# Reading a minibinder's interface with YusO

The surface this binder covers is mostly helical and rich in arginine, with exposed leucines in one area and a short loop of glutamate and valines in another. It belongs to YusO, a putative HTH-type transcriptional regulator from Streptomyces. The binder has 73 residues and three helices.

Target sequence: MTAPDADGLLAEQLLRLTRRVHRIQKHHLLQSGLDITPAQSRLLRTLTHYDAPPRMADLAERLEVVPRAVTTLVDGLEASGRVRRVPDPTNRRVIRIEVTDEGRKVLEELHRARRSAAEEILSPLSDGQREILGGLLDTLVDGPPGAERAC

Starting binder: SDNLSAAELLEMNAPMDEKLREFLRRGGFDESLAELEQVYSDFRANPGDPEARAAYIDVMDDFTYEYDVFNGQ

Predicted complex (target, then binder):
Amino acid sequence: MTAPDADGLLAEQLLRLTRRVHRIQKHHLLQSGLDITPAQSRLLRTLTHYDAPPRMADLAERLEVVPRAVTTLVDGLEASGRVRRVPDPTNRRVIRIEVTDEGRKVLEELHRARRSAAEEILSPLSDGQREILGGLLDTLVDGPPGAERAC
Amino acid sequence: SDNLSAAELLEMNAPMDEKLREFLRRGGFDESLAELEQVYSDFRANPGDPEARAAYIDVMDDFTYEYDVFNGQ
Repeated sequence: MTAPDADGLLAEQLLRLTRRVHRIQKHHLLQSGLDITPAQSRLLRTLTHYDAPPRMADLAERLEVVPRAVTTLVDGLEASGRVRRVPDPTNRRVIRIEVTDEGRKVLEELHRARRSAAEEILSPLSDGQREILGGLLDTLVDGPPGAERAC
Repeated sequence: SDNLSAAELLEMNAPMDEKLREFLRRGGFDESLAELEQVYSDFRANPGDPEARAAYIDVMDDFTYEYDVFNGQ
């Protein structure tokens, strides 16, 4: 039986590296006592990608979950003061989701935990090695300058 | 929070589960796809087992994070 080629192994290692960053981040967050689930943190982070507060339906589509899941996550985040439901200014029947100041503090903690996790993983590399890796990763993550994403 | 039944949790995550499987299959990530399939199957077969539940939640979270990174979402 023939072993997978080097390209297949490298692709799998990229996925494993991404997972390792996330697992270390979760460990740091559990020690912080923020009391936030991974799904809640994903919703909170997703809210930062909108210029104006999105609707519940927008979040369900973006997060790839059923509408009921969004309701459950928003309920939890609102109960902890991290988001709030606000009426759409042009249609009172439409509810939009807004990040609170407390939610922004949690987002800063999530960012710090992710940075700390990345620093831990990168610590065996020299500064020169990190610079080379960074350049390679920029190409892989964002693509060449000026390229449009097909989505 | 963590009071959802196994059926409710599986139903709520079904759209993302489908997207994750498609992503992993298209990328040729066979070991990752097998891991997702294993935790899903174990949790579905053992809905009252807290270890199976935790494993499913952890794998779904990890793979969803990875999906978000790769798809710019």

All structures and outcomes here are computed rather than measured, with each effect resting on how a structure prediction model scores the interface. Each mutant is made from the current lead, the best design so far, and compared with it.

## Mutant 1: M12E and F63Y

Problem: What happens when binder helix 1 gains an acid and helix 3 a hydroxyl?

Solution: The mutant scores below the starting design, which remains the current lead. Binder Met12 rests against target Val66 and Ala69, and binder Phe63 against target Arg19. The mutant cannot be placed reliably, so its contacts cannot show which replacement is responsible.

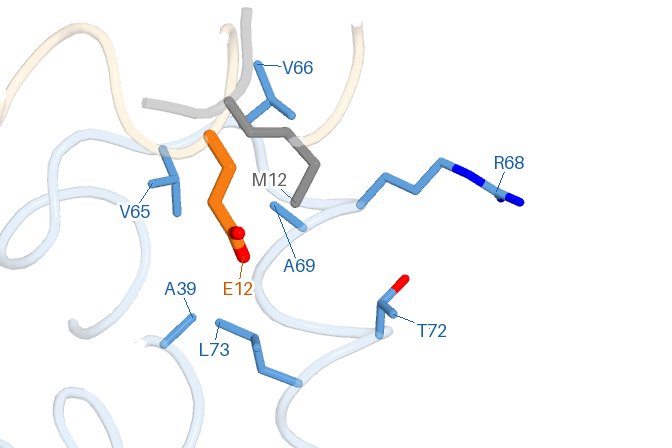
M12E near target Val66, Arg68 and Ala69, with the old side chain gray, the new one orange and target residues blue. The close-ups each come from a single predicted structure, whose polar contacts are dashed; only those that persist from model to model count as bonds in the text.

## Mutant 2: S32Q

Problem: How does a longer polar side chain fare in binder helix 2?

Solution: Predicted affinity rises, and S32Q is carried forward. Binder Ser32 hydrogen-bonds to target Glu12 and Arg19. Glutamine keeps the bond to Glu12 and lies against target Leu15, so its extra length probably helps cover that leucine. Elsewhere, binder Asp62 gains a salt bridge to target Arg19 and binder Phe70 reaches target Leu14, while binder Glu31 loses its bridge to target Arg16.

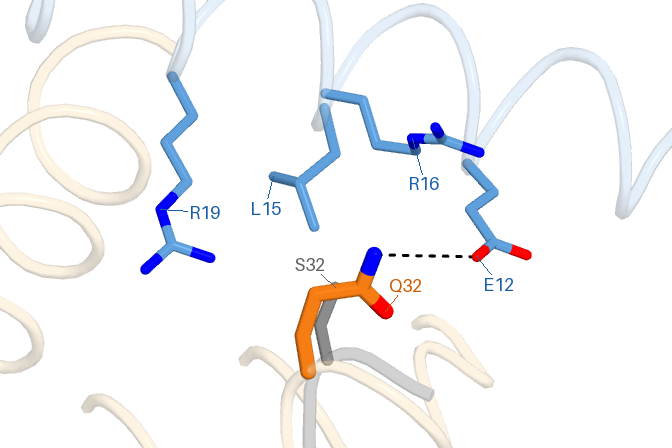
S32Q beside target Glu12, Leu15, Arg16 and Arg19.

## Mutant 3: Q32V and Q73E

Problem: What follows from valine at binder position 32 and glutamate at the C-terminus?

Solution: This pair scores below the current lead. Valine cannot make glutamine's hydrogen bond to target Glu12 and only grazes target Leu15. Binder Glu73 gains a hydrogen bond to target His49, but the losses around position 32 may outweigh it.

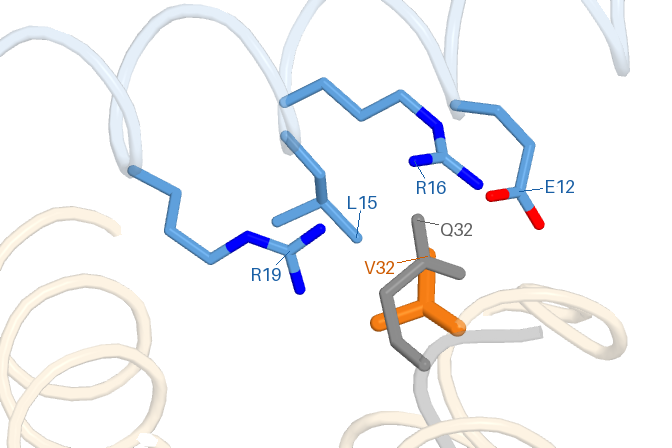
Q32V with target Glu12, Leu15 and Arg19.

## Mutant 4: M12D

Problem: How does a short acid compare with binder Met12?

Solution: Predicted affinity falls sharply. Met12 nestles against target Val66, Arg68 and Ala69, and its backbone hydrogen-bonds to that of Val66. Aspartate yields no dependable binding arrangement, plausibly because a charge is costly to bury against valine and alanine.

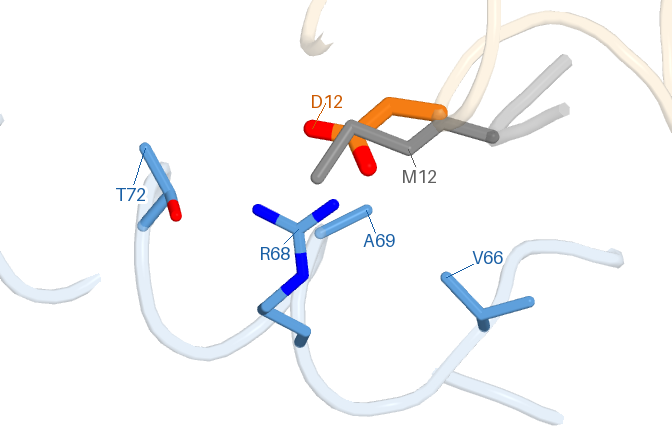
M12D among target Val66, Arg68, Ala69 and Thr72.

## Mutant 5: M12E

Problem: What about the longer acid, glutamate, on its own?

Solution: M12E scores far below the current lead, again without a trustworthy placement. Glutamate is closer to methionine in length, which suggests that the patch at target Val66 and Ala69 needs nonpolar character, despite the neighbouring Arg68.

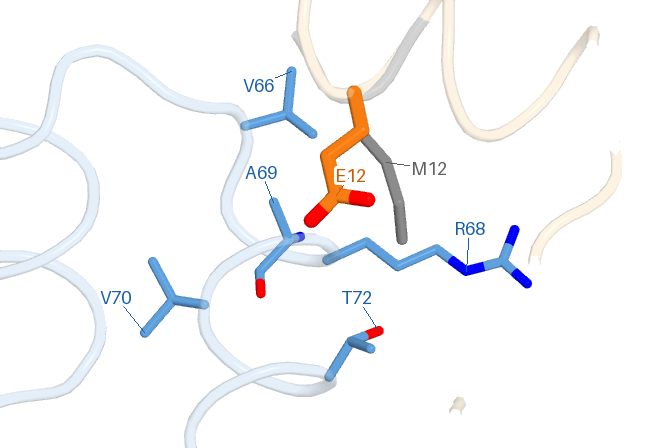
M12E laid onto the earlier design's pose, near target Val66, Arg68 and Ala69.

## Mutant 6: T64E

Problem: What does another acid do in binder helix 3?

Solution: It brings a large fall in predicted affinity. Binder Thr64 leans on target Arg42, so glutamate might seem a natural partner, yet the mutant's position on the target becomes uncertain. The contacts do not explain why.

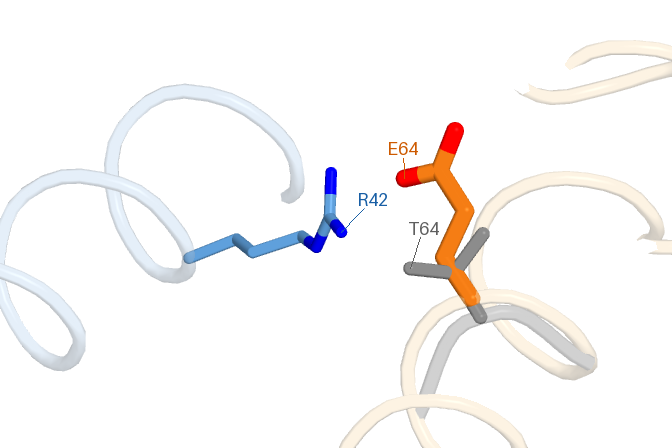
T64E next to target Arg42.

## Mutant 7: K19F, L24K and E66K

Problem: How does the binder respond to losing one lysine and gaining two elsewhere?

Solution: It scores far below the current lead and has no reliable docking. In the lead, binder Lys19 touches target Glu64, binder Leu24 skims target Leu15, and binder Glu66 lies across target Leu15, Thr18 and Arg19. Lys66 could be repelled by that arginine, but its effect is not isolated.

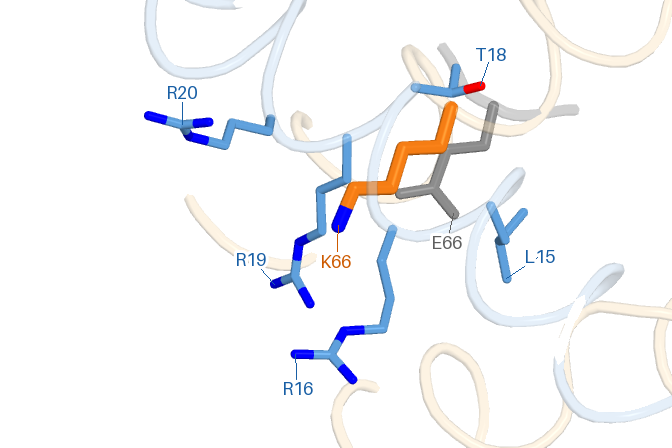
E66K laid onto the earlier design's pose, by target Leu15, Thr18 and Arg19.

## Mutant 8: F29W

Problem: What comes of enlarging the aromatic ring in a binder loop?

Solution: Predicted affinity falls. Tryptophan covers target Ala11, Glu12 and Leu15, as phenylalanine does, but binder Tyr65 and Val69 lose contact with target Thr18. The bulkier ring may nudge helix 3 out of position.

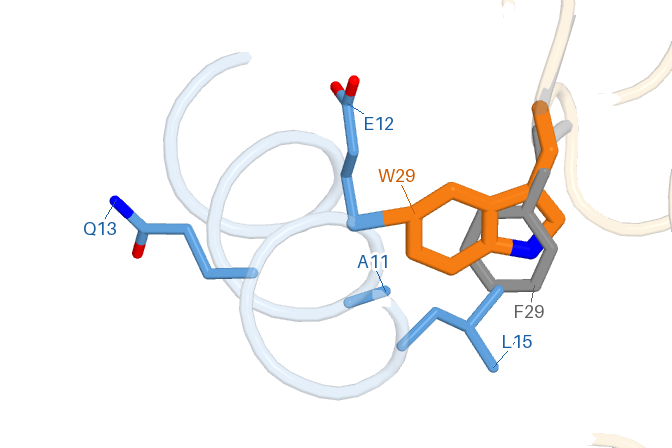
F29W against target Ala11, Glu12 and Leu15.

## Mutant 9: P15I, Y65T and Q73V

Problem: How do three beta-branched side chains fare together?

Solution: The mutant scores above the current lead and takes its place. Binder Ile15 keeps proline's contacts with target Val65 and Val66 and adds target Glu64. Binder Thr65 gives up target Thr18 but hydrogen-bonds to target His22, while binder Val73 stays peripheral. Binder Met12 also reaches target Thr72. A closer fit around the target loop is plausible, though no single replacement can take the credit.

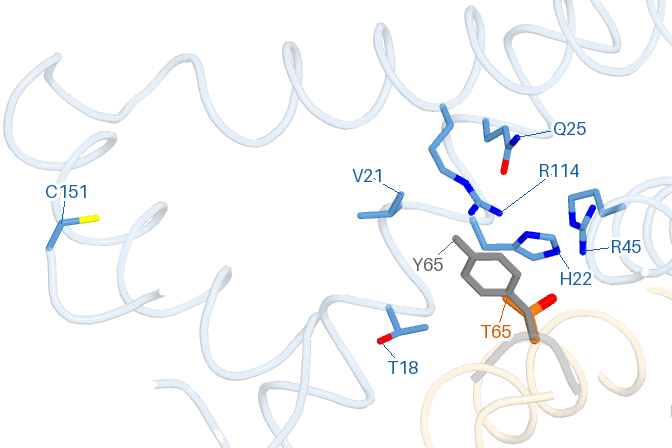
Y65T near target Thr18, His22 and Arg114.

## Mutant 10: D58V

Problem: What happens when binder Asp58 becomes nonpolar?

Solution: Predicted affinity falls steeply, and no convincing complex emerges. Asp58 only brushes target Lys26, so direct contact hardly explains the size of the effect. Longer-range attraction to this basic surface may matter.

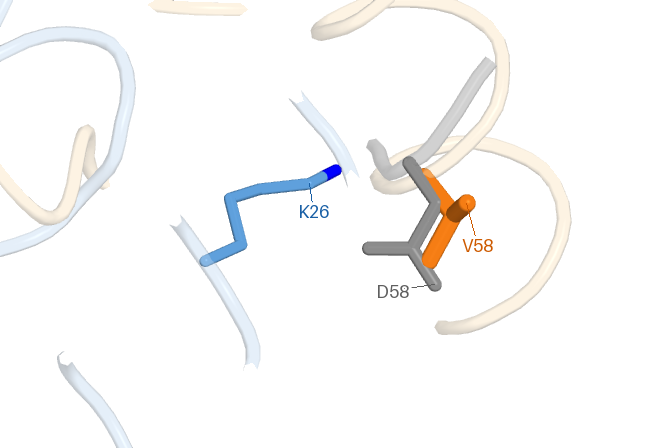
D58V laid onto the earlier design's pose, opposite target Lys26.

## Mutant 11: D61N

Problem: How does an amide of similar shape compare with binder Asp61?

Solution: D61N scores far below the current lead, with its placement unresolved. Asp61 hydrogen-bonds to target His22, touches target Pro38 and forms a salt bridge with target Lys26. Asparagine can still hydrogen-bond, so the missing charge is the likely cause.

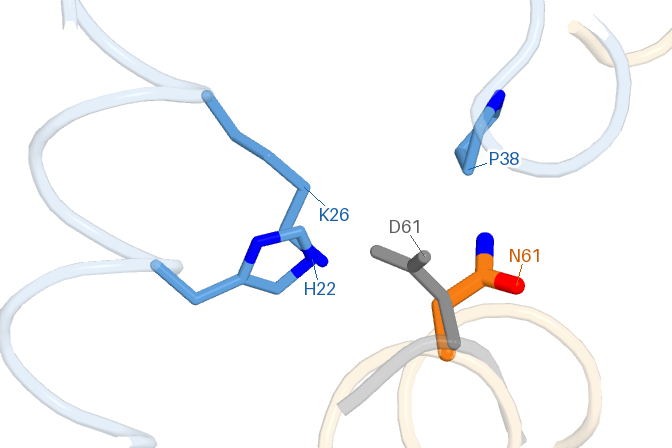
D61N laid onto the earlier design's pose, with target His22, Lys26 and Pro38.

## Mutant 12: T65Y and E66I

Problem: What results from restoring binder Tyr65 and putting isoleucine beside it?

Solution: Predicted affinity rises greatly, and both replacements enter the current lead. Tyr65 trades threonine's hydrogen bond to target His22 for one to target Arg114, and rests on target Thr18 and His22. Binder Ile66 meets target Leu15, Thr18 and Arg19 just as glutamate does, but probably suits their nonpolar parts better. Either replacement, or both, could supply the gain.

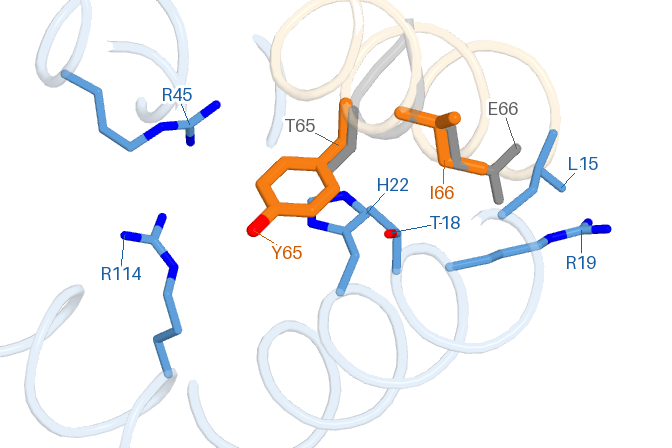
E66I and T65Y with target Leu15, Thr18, Arg19, His22 and Arg114.

## Mutant 13: D62P

Problem: What does proline do within binder helix 3?

Solution: The mutant scores far below the current lead. Binder Asp62 forms salt bridges with target Arg19, Arg23 and Lys26, whereas proline merely sits against target Arg19 and His22. Binder Asp61 also loses its bridge to Lys26. Besides removing charge, proline lacks a backbone amide hydrogen and may distort the helix.

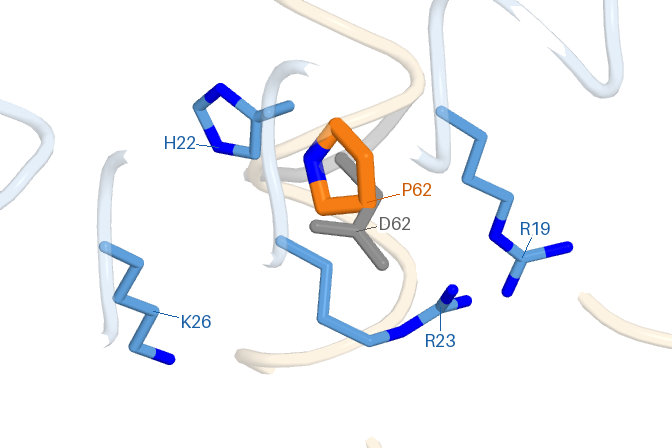
D62P facing target Arg19, His22, Arg23 and Lys26.

## Mutant 14: L24F, E31D and I66L

Problem: What is the combined effect of three conservative replacements?

Solution: Predicted affinity is essentially unchanged, and the current lead stays. Binder Leu66 covers the same target residues as isoleucine, binder Asp31 still sits near the like charge of target Glu12, and binder Phe24 makes no lasting target contact. Position 66 appears to accept either aliphatic shape.

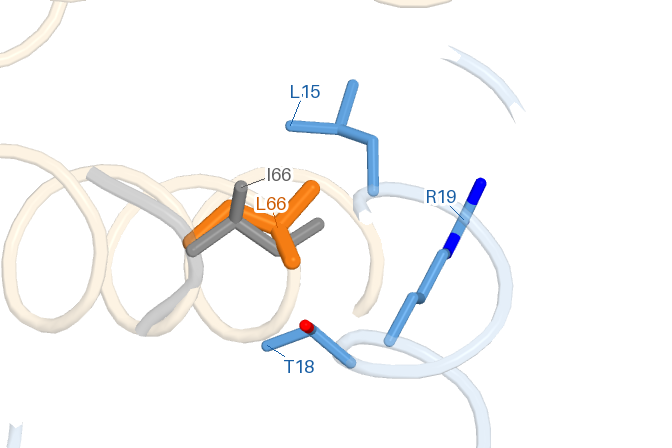
I66L over target Leu15, Thr18 and Arg19.

## Mutant 15: E35I

Problem: How does exchanging glutamate for isoleucine play out in binder helix 2?

Solution: Here predicted affinity falls a long way. Binder Glu35 forms a salt bridge with target Arg19, while isoleucine finds no consistent partner on the target. Unlike position 66, this site seems to contribute through charge.

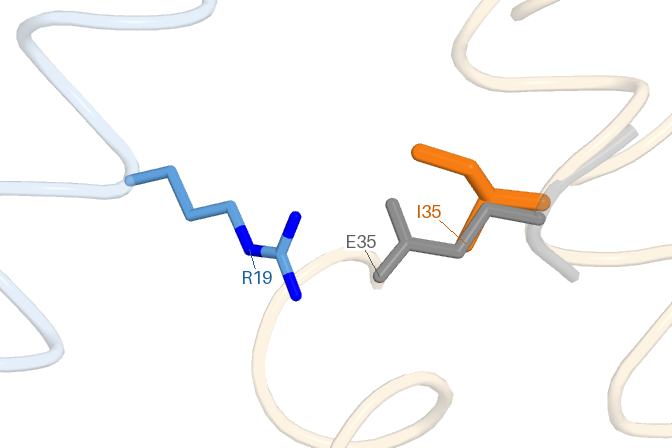
E35I near target Arg19.

## Mutant 16: Y67R

Problem: What changes when binder Tyr67 becomes arginine?

Solution: The mutant scores about level with the current lead and is not kept. Tyrosine's hydrogen bond and packing with target Glu64 give way to a salt bridge. Binder Lys19 loses its own bridge to Glu64, as binder Asp58 does to target Lys26, so gains and losses may cancel.

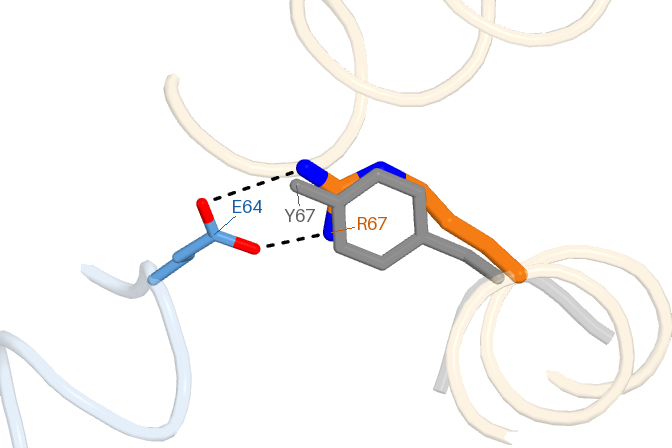
Y67R beside target Glu64.

## Mutant 17: S1E, L24Y and E35R

Problem: How do an N-terminal acid, a new tyrosine and a charge reversal combine?

Solution: Together they score below the current lead. Binder Glu1 makes only glancing contact around target Pro38, and binder Tyr24 settles on target Leu15 as binder Gln32 leaves it. Binder Arg35 cannot keep the salt bridge to target Arg19, a likely cost given the E35I result.

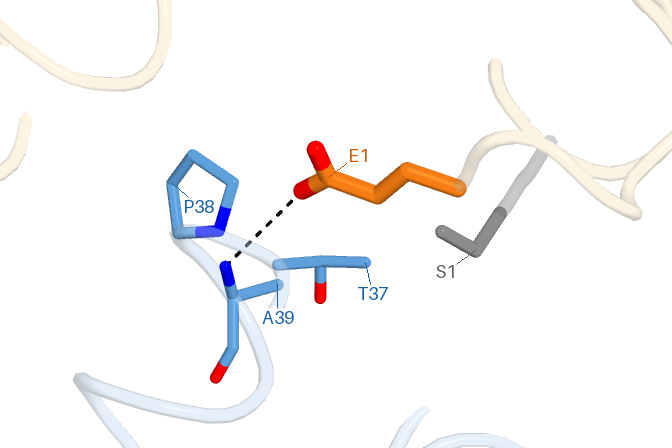
S1E near target Thr37, Pro38 and Ala39.

## Mutant 18: V59Y, I66Y and V73E

Problem: What do two tyrosines in binder helix 3 and a C-terminal acid bring?

Solution: Predicted affinity falls heavily. Binder Tyr66 keeps isoleucine's contacts and adds a hydrogen bond to target Arg19, which binder Tyr59 scarcely reaches. Binder Glu73 pairs with target Arg62. However, binder Lys19 and Asp58 lose their bridges to target Glu64 and Lys26, respectively. Crowding near Arg19 is possible, but the contacts do not settle the cause.

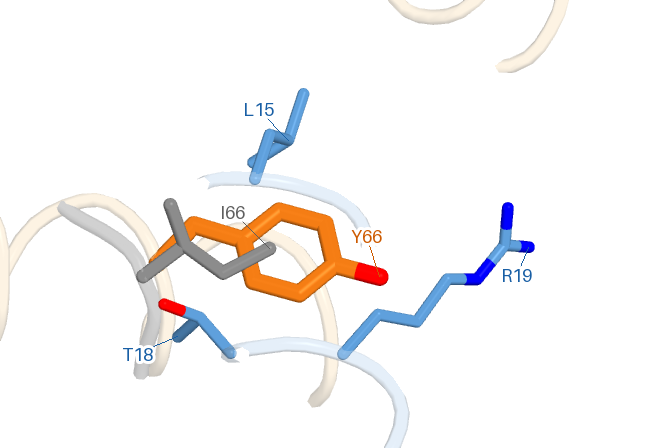
I66Y against target Leu15, Thr18 and Arg19.

## What this target wants from a binder

The best design overall is mutant 12, which scores far above the start and differs from it by P15I, S32Q, E66I and Q73V.

Final binder: SDNLSAAELLEMNAIMDEKLREFLRRGGFDEQLAELEQVYSDFRANPGDPEARAAYIDVMDDFTYIYDVFNGV

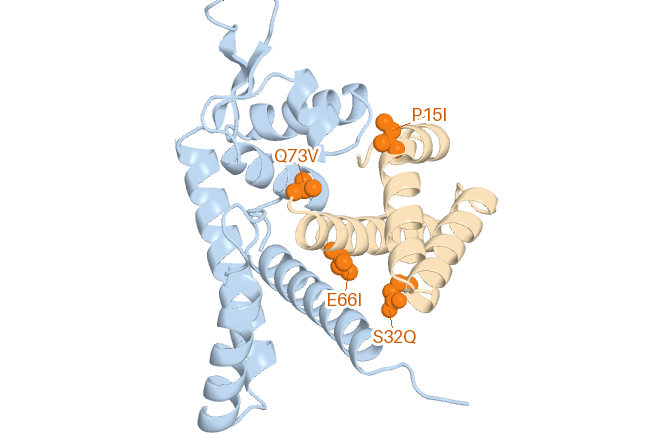
The whole final complex, with the target pale blue, the binder pale orange and side chains that differ from the start as orange spheres.

The predictions favor acids at binder positions 35, 58, 61 and 62, facing target Arg19, Arg23 and Lys26. Each neutral replacement tried alone at these positions sharply lowers predicted affinity.

Beside those charges, they favor nonpolar cover for target Leu15 and Thr18, supplied by binder Phe29, Val69, Phe70 and an aliphatic residue at 66. Binder Gln32 and Tyr65 combine packing with hydrogen bonds. Around the target loop from Glu64 to Val66, the best design uses hydrophobic Met12 and Ile15, with binder Lys19 and Tyr67 as polar partners for the glutamate.

The predictions argue against acids at binder position 12, glutamate at 64, tryptophan at 29 and proline at 62. Even on this basic target, they favor negative charge only at particular sites, and a new salt bridge has to be weighed against the contacts lost elsewhere.